# What Does ABM Domain-Containing Protein Ask of a Nanobody?

The target is ABM domain-containing protein from Acidimicrobiales bacterium: MTVTITIAFEAGEGCRDELVDAMIGVIPDTQAFEGCENIRFVESVDQPGSLLLVEDWASIEHYQRYKAWRAESGTSVLSKGLVKGTPETQVFNPLL

The starting nanobody is: QVQLQESGGGLVQAGGSLRLSCAASGNISSKWDYGWYRQAPGKEREFVAGIDQGGPHYADSVKGRFTISRDNAKNTVYLQMNSLKPEDTAVYYCAADKGGDFVAYWGQGTQVTVSS

Every structure and every binding outcome described here comes from computer models, so treat them as predictions and not as laboratory results.

## 1. Aspartate 33 to arginine

What happens when the binder's aspartate 33, in CDR1, becomes arginine?

The edit is expected to reduce affinity by a large margin, and the starting nanobody stays the best design so far. Asp33 hydrogen-bonds to the target's Ser76 and rests on Ser79. With Arg33 the model no longer settles on a reliable placement, so no replacement contacts can be read. A likely reason is charge: arginine swaps a negative side chain for a positive one on a target surface that already carries lysines nearby.

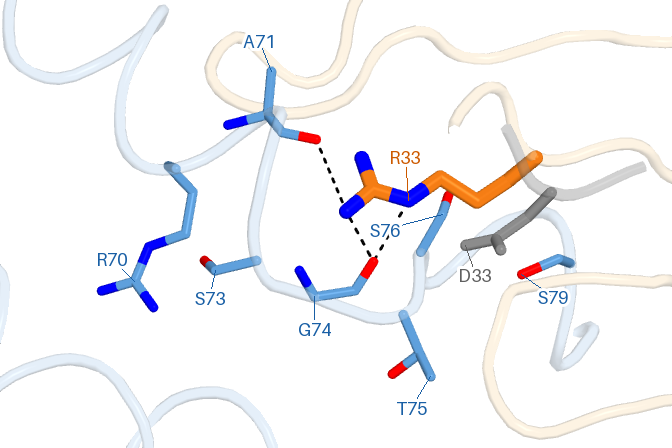
Aspartate 33 to arginine, with the old side chain gray, the new one orange and target residues blue, including Ser76 and Ser79. In every panel, a dashed line is a polar contact in that particular model; some don't hold up in repeat predictions, and the text doesn't count them.

## 2. Positions 33, 51, 100 and 104

What if four binder edits arrive together: aspartate 33 to glutamate in CDR1, isoleucine 51 to arginine in CDR2, and glycine 100 to leucine and alanine 104 to serine in CDR3?

This set ranks far lower than the best design so far and is dropped. Before the edits, Asp33 holds Ser76 and Ala104 sits against the target's Thr86, while Ile51 and Gly100 only graze the surface. Afterwards the modelled complex is too uncertain to interpret. Glutamate keeps the negative charge but is longer than aspartate, which may matter in a close contact. Still, the trial cannot say which edit does the harm.

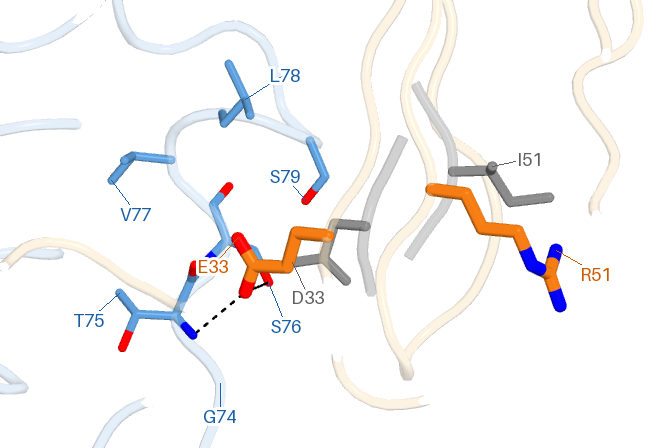
Aspartate 33 to glutamate and isoleucine 51 to arginine, near target residues Ser76, Leu78 and Ser79.

## 3. Positions 33, 52, 99 and 101

Can the binder take aspartate 33 to histidine in CDR1, aspartate 52 to leucine in CDR2, and glycine 99 to asparagine and aspartate 101 to lysine in CDR3?

The predicted effect is strongly negative, and none of the edits is kept. Asp33 and Asp52 hydrogen-bond to Ser76 and Ser79 respectively, and Asp101 lies beside the target's Lys67. No dependable binding arrangement emerges for the variant. The set removes several negative charges, and Lys101 would place like charge near Lys67, a plausible but unseparated cause.

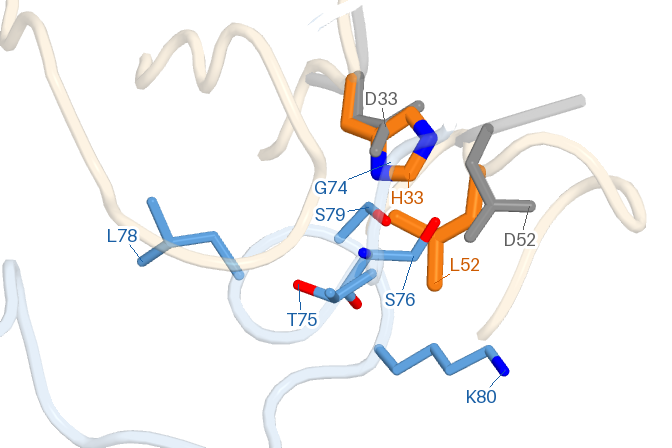
Aspartate 52 to leucine and aspartate 33 to histidine, laid onto the earlier design's pose, near target residues Ser76, Ser79 and Lys80.

## 4. Positions 33, 50, 52 and 104

How does the binder fare with aspartate 33 to leucine in CDR1, glycine 50 to isoleucine and aspartate 52 to serine in CDR2, and alanine 104 to leucine in CDR3?

It ranks far worse, so the best design so far is unchanged. The old aspartates bond to Ser76 and Ser79, Gly50 just reaches Ser79, and Ala104 touches Thr86. The model gives no trustworthy picture of what replaces them. Leucine cannot make the side-chain hydrogen bond that Asp33 makes, which probably contributes, but the edits are not tested apart.

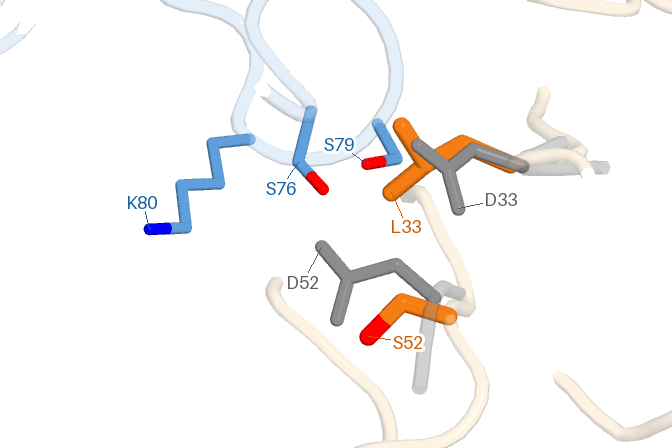
Aspartate 33 to leucine and aspartate 52 to serine, laid onto the earlier design's pose, near target residues Ser76, Ser79 and Lys80.

## 5. Glycine 99 to serine, phenylalanine 102 to methionine

What do glycine 99 to serine and phenylalanine 102 to methionine, both in the binder's CDR3, do together?

They bring a predicted loss, plain but not drastic, and are not carried forward. Gly99 only skims the target, whereas Ser99 gains a backbone-to-backbone hydrogen bond with Ala71. Phe102 nestles among Ile7, Phe9, Met23, Val77 and Pro87; Met102 keeps Phe9, Met23 and Pro87 but gives up Ile7 and Val77. That lost nonpolar contact may outweigh the new bond, though the pair is not separated.

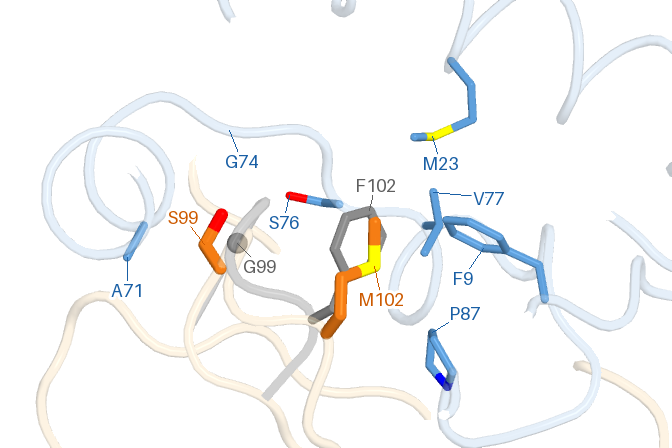
Phenylalanine 102 to methionine and glycine 99 to serine, near target residues Phe9, Met23, Ala71 and Pro87.

## 6. Aspartate 33 to serine, aspartate 52 to tyrosine

Could aspartate 33 to serine in CDR1 and aspartate 52 to tyrosine in CDR2 serve the binder better?

Affinity is expected to fall sharply, and both aspartates stay. They supply hydrogen bonds to Ser76 and Ser79 in the best design so far. The variant's pose is too unsure to show whether the new hydroxyl groups find partners. Both edits remove negative charge and tyrosine adds bulk; either could be at fault.

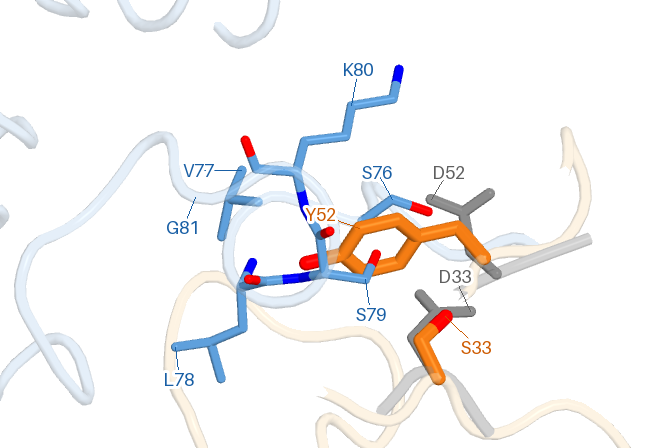
Aspartate 52 to tyrosine and aspartate 33 to serine, laid onto the earlier design's pose, near target residues Ser76, Ser79 and Lys80.

## 7. Alanine 104 to phenylalanine

What does alanine 104 to phenylalanine do, near the end of the binder's CDR3?

It ranks far higher, and this single edit is carried forward in the new best design so far. Ala104 reaches only Thr86, while Phe104 spreads over Leu78, Val83, Thr86 and Pro87. Elsewhere, the binder's Lys31 gains a salt bridge with Glu72, and Tyr37 loses a hydrogen bond to the backbone of Val83. The large aromatic ring probably helps by covering nonpolar surface that alanine is too small to reach.

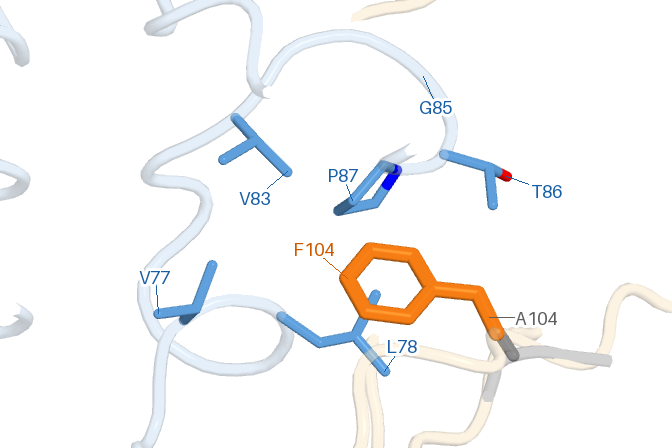
Alanine 104 to phenylalanine, near target residues Leu78, Val83, Thr86 and Pro87.

## 8. Glycine 100 to methionine

With Phe104 in place, what does glycine 100 to methionine in CDR3 bring?

A predicted loss of plain size, so Gly100 remains. The contacts alone would suggest otherwise: glycine merely grazes the target, while Met100 rests on Arg70 and Thr75. The binder's Asp101 also gains a salt bridge with Lys67, and Phe104 extends to Gly85. Nothing in this contact list explains the lower rank.

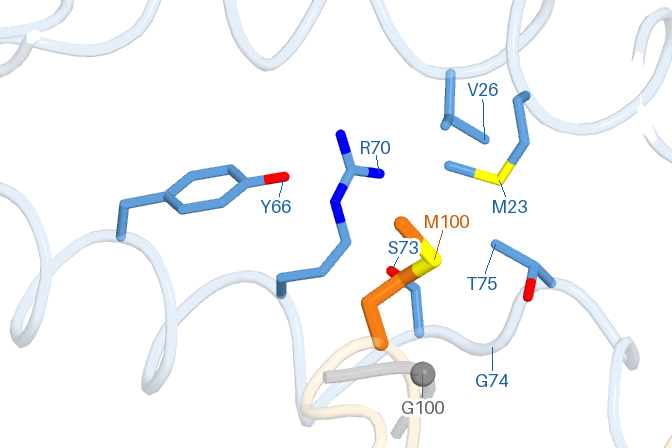
Glycine 100 to methionine, near target residues Met23, Val26, Arg70 and Thr75.

## 9. Glycine 50 to alanine, glycine 100 to arginine

Can two binder glycines be replaced at once, glycine 50 to alanine in CDR2 and glycine 100 to arginine in CDR3?

The pair ranks far worse and is set aside. Gly50 lightly meets Ser79, and Gly100 sits close to Arg70, Gly74 and Thr75. The edited complex is not modelled with confidence. Arginine at 100 would bring positive charge towards the target's Arg70, a reasonable suspect, though the alanine edit cannot be cleared.

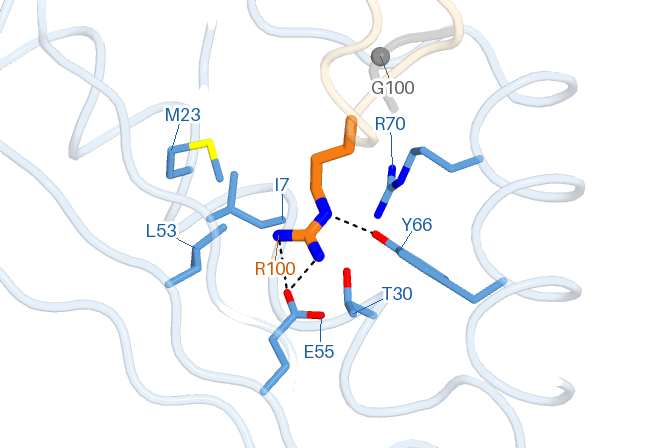
Glycine 100 to arginine, near target residues Met23, Tyr66 and Arg70.

## 10. Positions 96, 100, 102 and 104

How does CDR3 respond to alanine 96 to valine, glycine 100 to leucine, phenylalanine 102 to lysine and phenylalanine 104 to leucine together?

The predicted effect is heavily negative, and the best design so far holds its place. Phe102 sits among Ile7, Phe9, Met23, Thr75, Val77 and Pro87, and Phe104 covers Leu78, Val83, Thr86 and Pro87. No credible new interface appears. Putting a charged lysine where Phe102 meets nonpolar residues is a likely problem, but the edits share the result.

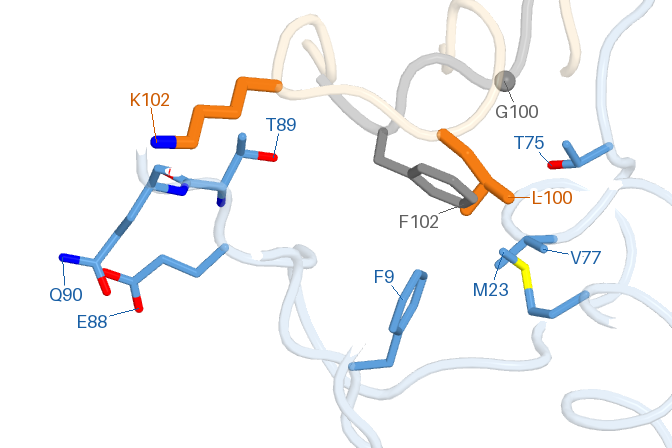
Phenylalanine 102 to lysine and glycine 100 to leucine, laid onto the earlier design's pose, near target residues Phe9, Met23 and Val77.

## 11. Positions 50, 97, 102 and 104

What follows from glycine 50 to glutamate in CDR2, with aspartate 97 to arginine, phenylalanine 102 to proline and phenylalanine 104 to threonine in CDR3?

A large predicted loss follows, and the set is rejected. Asp97 leans on the target's Leu78, and the two phenylalanines cover its nonpolar surface. The model cannot place the variant firmly. Proline and threonine are both smaller than phenylalanine, so lost nonpolar cover is a fair inference, without separating the edits.

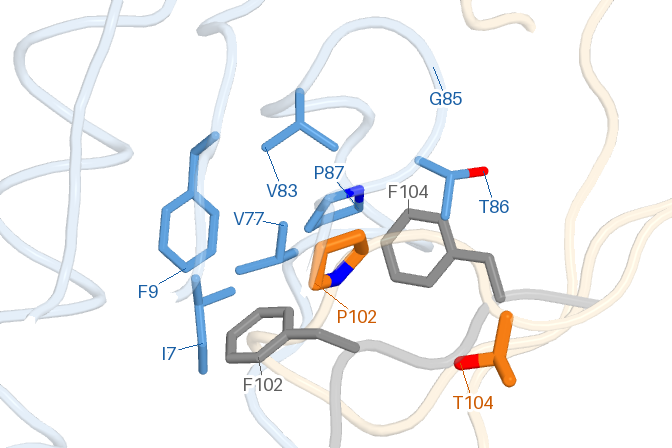
Phenylalanine 102 to proline and phenylalanine 104 to threonine, laid onto the earlier design's pose, near target residues Phe9, Val83 and Pro87.

## 12. Aspartate 52 to isoleucine

What does aspartate 52 to isoleucine do on its own, in the binder's CDR2?

It is expected to reduce affinity greatly, so Asp52 stays. Aspartate hydrogen-bonds to Ser76 and Ser79. With isoleucine the binder shifts to a different pose, where Ile52 meets the target's Ile60 and Gln64 instead. Isoleucine's side chain cannot hydrogen-bond, which probably makes the original serine-rich site less favorable.

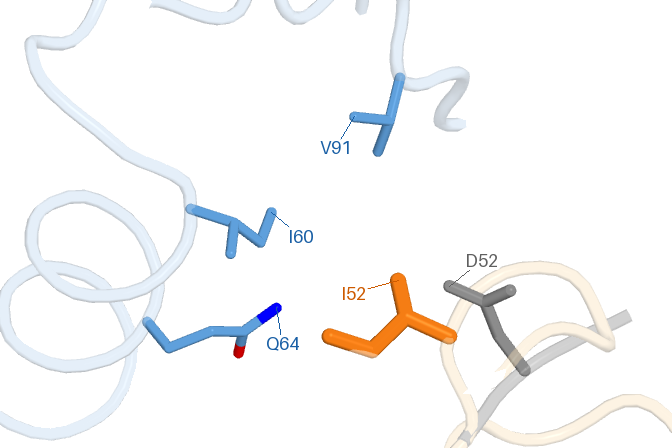
Aspartate 52 to isoleucine, with the old binder laid onto the new pose, near target residues Ile60 and Gln64.

## 13. Aspartate 33 to histidine

And aspartate 33 to histidine alone, in CDR1?

This ranks lower, by a plain margin, and is not kept. His33 looks well occupied: it hydrogen-bonds to Ser76 and to the backbone of Ser73 and Gly74, and lies against Gly74, Thr75 and Ser76. The binder's Glu44 also gains a salt bridge with Lys84, while Asp52 loses its bond to Ser76. Since new contacts outweigh lost ones on paper, they do not account for the drop. Losing Asp33's negative charge may be part of it.

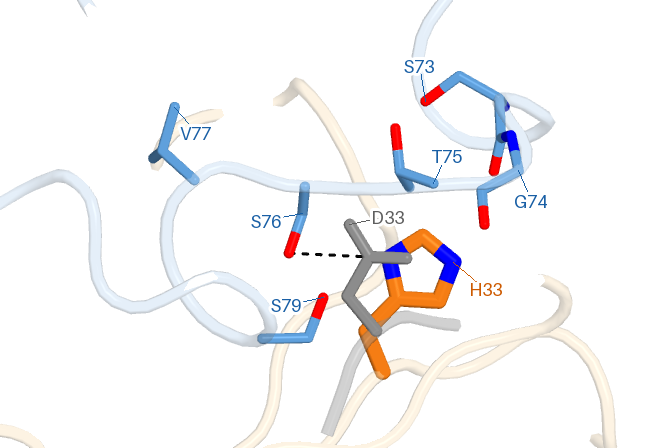
Aspartate 33 to histidine, near target residues Ser73, Gly74, Thr75 and Ser76.

## 14. Positions 97, 100, 101 and 103

What if CDR3 takes aspartate 97 to glutamate, glycine 100 to methionine, aspartate 101 to threonine and valine 103 to aspartate?

Together they rank better, and all four join the best design so far. Asp97 only touches Leu78; Glu97 also hydrogen-bonds to Ser76 and to the backbone of Val77 and Leu78. Met100 settles on Val26, Arg70 and Val77, Thr101 meets Ala71, and Asp103 forms a salt bridge with Lys67. Opposite charges at 103 and Lys67 plausibly help. Methionine 100 ranks worse alone in trial 8, so its value seems to depend on its neighbors, and no single edit earns the credit.

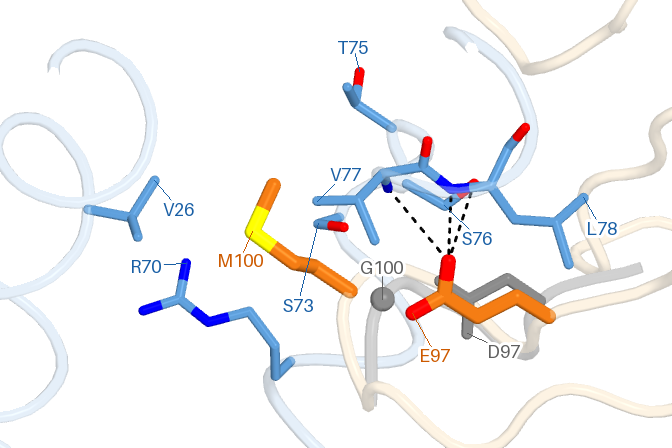
Glycine 100 to methionine and aspartate 97 to glutamate, near target residues Val26, Ser76, Val77 and Leu78.

## 15. Glycine 54 to aspartate

Does glycine 54 to aspartate, in CDR2, improve the binder further?

No real change is predicted: it ranks about level, and Gly54 is retained. Glycine barely meets Gly74, whereas Asp54 forms a salt bridge with Lys80, as does Asp52. In exchange, Gln53 loses a backbone-to-backbone hydrogen bond with Gly74. The gain in charge pairing may simply be offset by that loss.

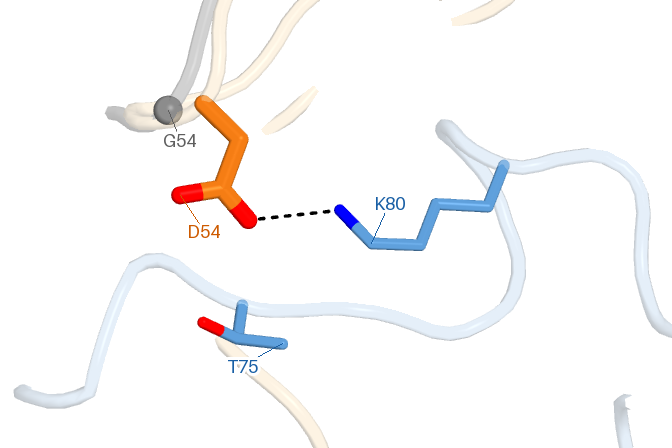
Glycine 54 to aspartate, near target residues Thr75 and Lys80.

## 16. Tyrosine 34 to phenylalanine, phenylalanine 102 to leucine

What do tyrosine 34 to phenylalanine in CDR1 and phenylalanine 102 to leucine in CDR3 do as a pair?

The pair is expected to enhance affinity, and both edits are carried forward. Residue 34 has only slight contact with Leu78 and Ser79 before and after. Leu102 keeps Ile7, Phe9, Met23 and Pro87 but leaves Val77. Around it, Lys98 takes over from Lys31 in a salt bridge with Glu72, and Met100 reaches Ala22. Leucine remains nonpolar, which suits this pocket, but the contacts do not clearly explain the gain or divide it between the edits.

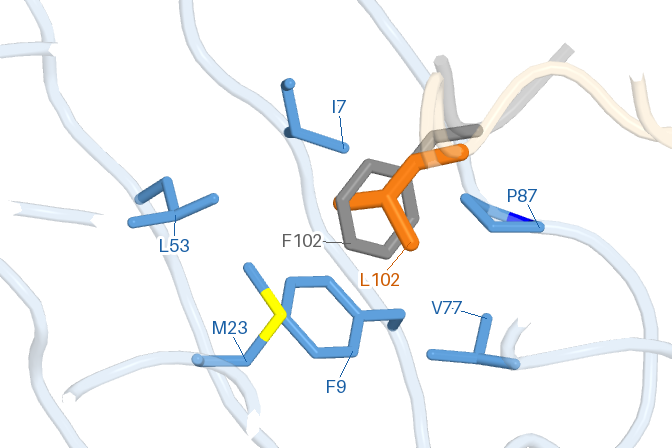
Phenylalanine 102 to leucine, near target residues Ile7, Phe9, Met23 and Pro87.

## 17. Positions 35, 50, 100 and 104

Can the binder accept glycine 35 to asparagine in CDR1, glycine 50 to serine in CDR2, and methionine 100 to arginine and phenylalanine 104 to tryptophan in CDR3?

It ranks far worse, and nothing is kept. Met100 lies among Ala22, Met23, Val26 and Val77, and Phe104 covers Val77, Leu78, Val83, Thr86 and Pro87. The variant has no well-defined pose. A charged arginine suits those nonpolar neighbors of Met100 poorly, which may contribute alongside the other edits.

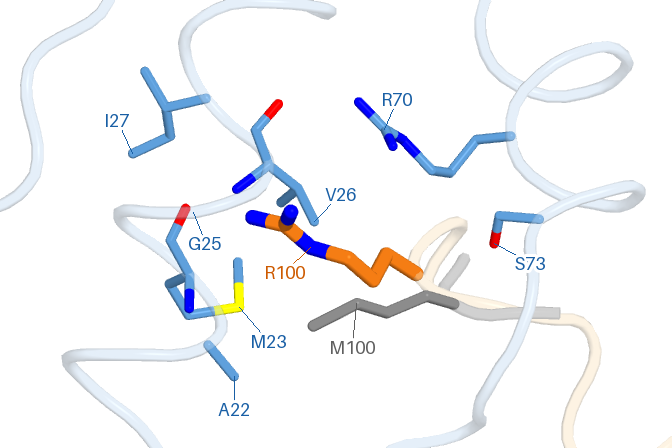
Methionine 100 to arginine, laid onto the earlier design's pose, near target residues Ala22, Met23, Val26 and Arg70.

## 18. Threonine 101 to isoleucine, phenylalanine 104 to threonine

What happens in CDR3 with threonine 101 to isoleucine and phenylalanine 104 to threonine?

A large predicted loss, and here the model does show a pose. Ile101 leaves Lys67 and Ala71 for Ile7, Phe9 and Pro87, while Leu102 loses its hold on Ile7 and Phe9. Thr104 keeps Leu78 and Pro87 but gives up Val77, Val83 and Thr86. Lys31 regains its salt bridge with Glu72, without rescuing the rank. Threonine's smaller, more polar side chain probably covers the surface less well, though the edits remain entangled.

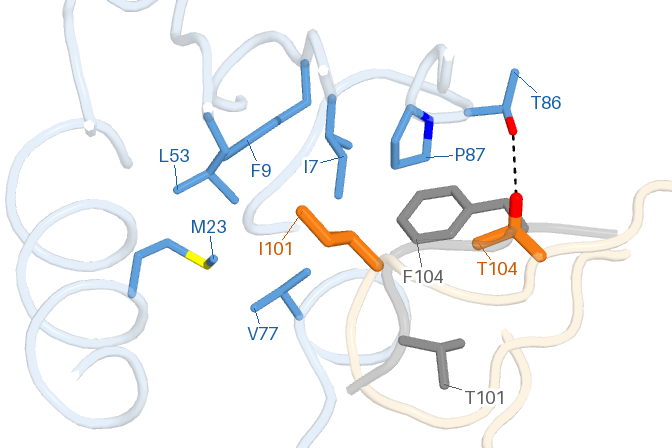
Threonine 101 to isoleucine and phenylalanine 104 to threonine, near target residues Ile7, Phe9, Thr86 and Pro87.

## 19. Positions 35, 50, 52 and 104

What of glycine 35 to asparagine in CDR1, glycine 50 to aspartate and aspartate 52 to glutamate in CDR2, and phenylalanine 104 to histidine in CDR3?

The predicted effect is strongly negative, and the best design so far stands. Asp52 bonds to Ser79 and rests on Thr75, while Phe104 covers its nonpolar patch. The new complex cannot be read reliably. Histidine is more polar than phenylalanine and so probably a poorer cover, but the other edits may matter as much.

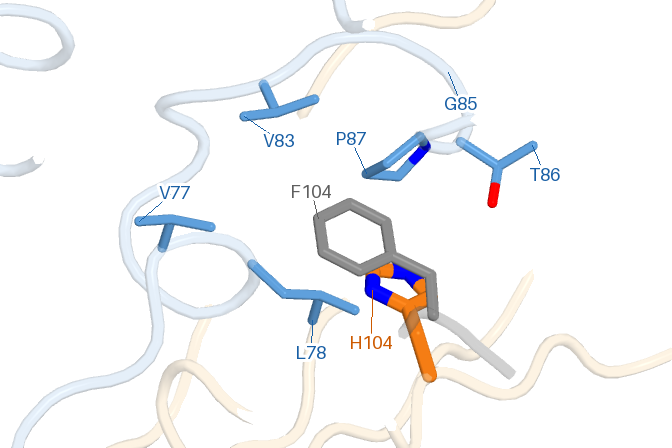
Phenylalanine 104 to histidine, laid onto the earlier design's pose, near target residues Leu78, Val83, Thr86 and Pro87.

## What this target wants from a binder

The overall best is the design from trial 16, which ranks far better than the start in prediction and carries the edits of trials 7, 14 and 16: QVQLQESGGGLVQAGGSLRLSCAASGNISSKWDFGWYRQAPGKEREFVAGIDQGGPHYADSVKGRFTISRDNAKNTVYLQMNSLKPEDTAVYYCAAEKGMTLDFYWGQGTQVTVSS

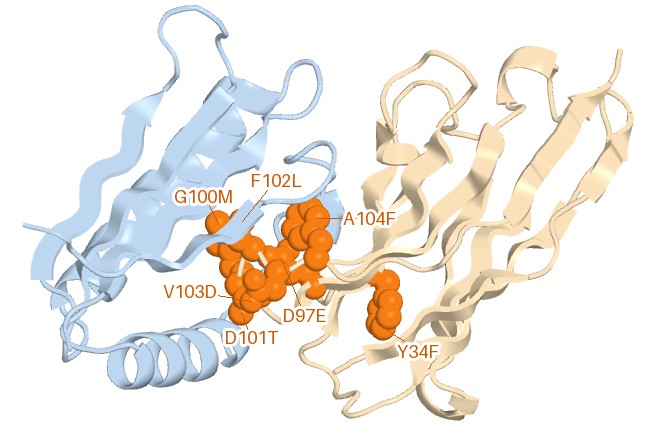
The whole final complex, with the target pale blue, the binder pale orange and the side chains that differ from the start shown as orange spheres.

The predictions favor a nonpolar CDR3 flanked by acidic side chains. The clearest lesson is at position 104, where phenylalanine alone brings a large predicted gain by covering Leu78, Val83, Thr86 and Pro87. Sets that put leucine, threonine, tryptophan or histidine there all rank far worse, though always with other edits.

Position 102 wants a nonpolar side chain against Ile7, Phe9, Met23 and Pro87. Leucine appears in a gaining pair, methionine in a losing one, and lysine and proline in sets that fail badly. Methionine at 100 is favored only alongside its trial 14 partners; arginine there is best avoided.

Aspartate is favored at 33 and 52, facing Ser76 and Ser79. Arginine or histidine at 33, and isoleucine at 52, each lower the rank when tested alone. Glutamate at 97, threonine at 101 and aspartate at 103 do well as a group, with the acids meeting Ser76 and Lys67, but their separate worth is unknown.

Glycine 50 is best left alone for now, since every set replacing it ranks far worse, although it is never tested singly. Finally, added contacts are no guarantee: methionine 100 and histidine 33 each gain some, yet lower the predicted rank when made alone.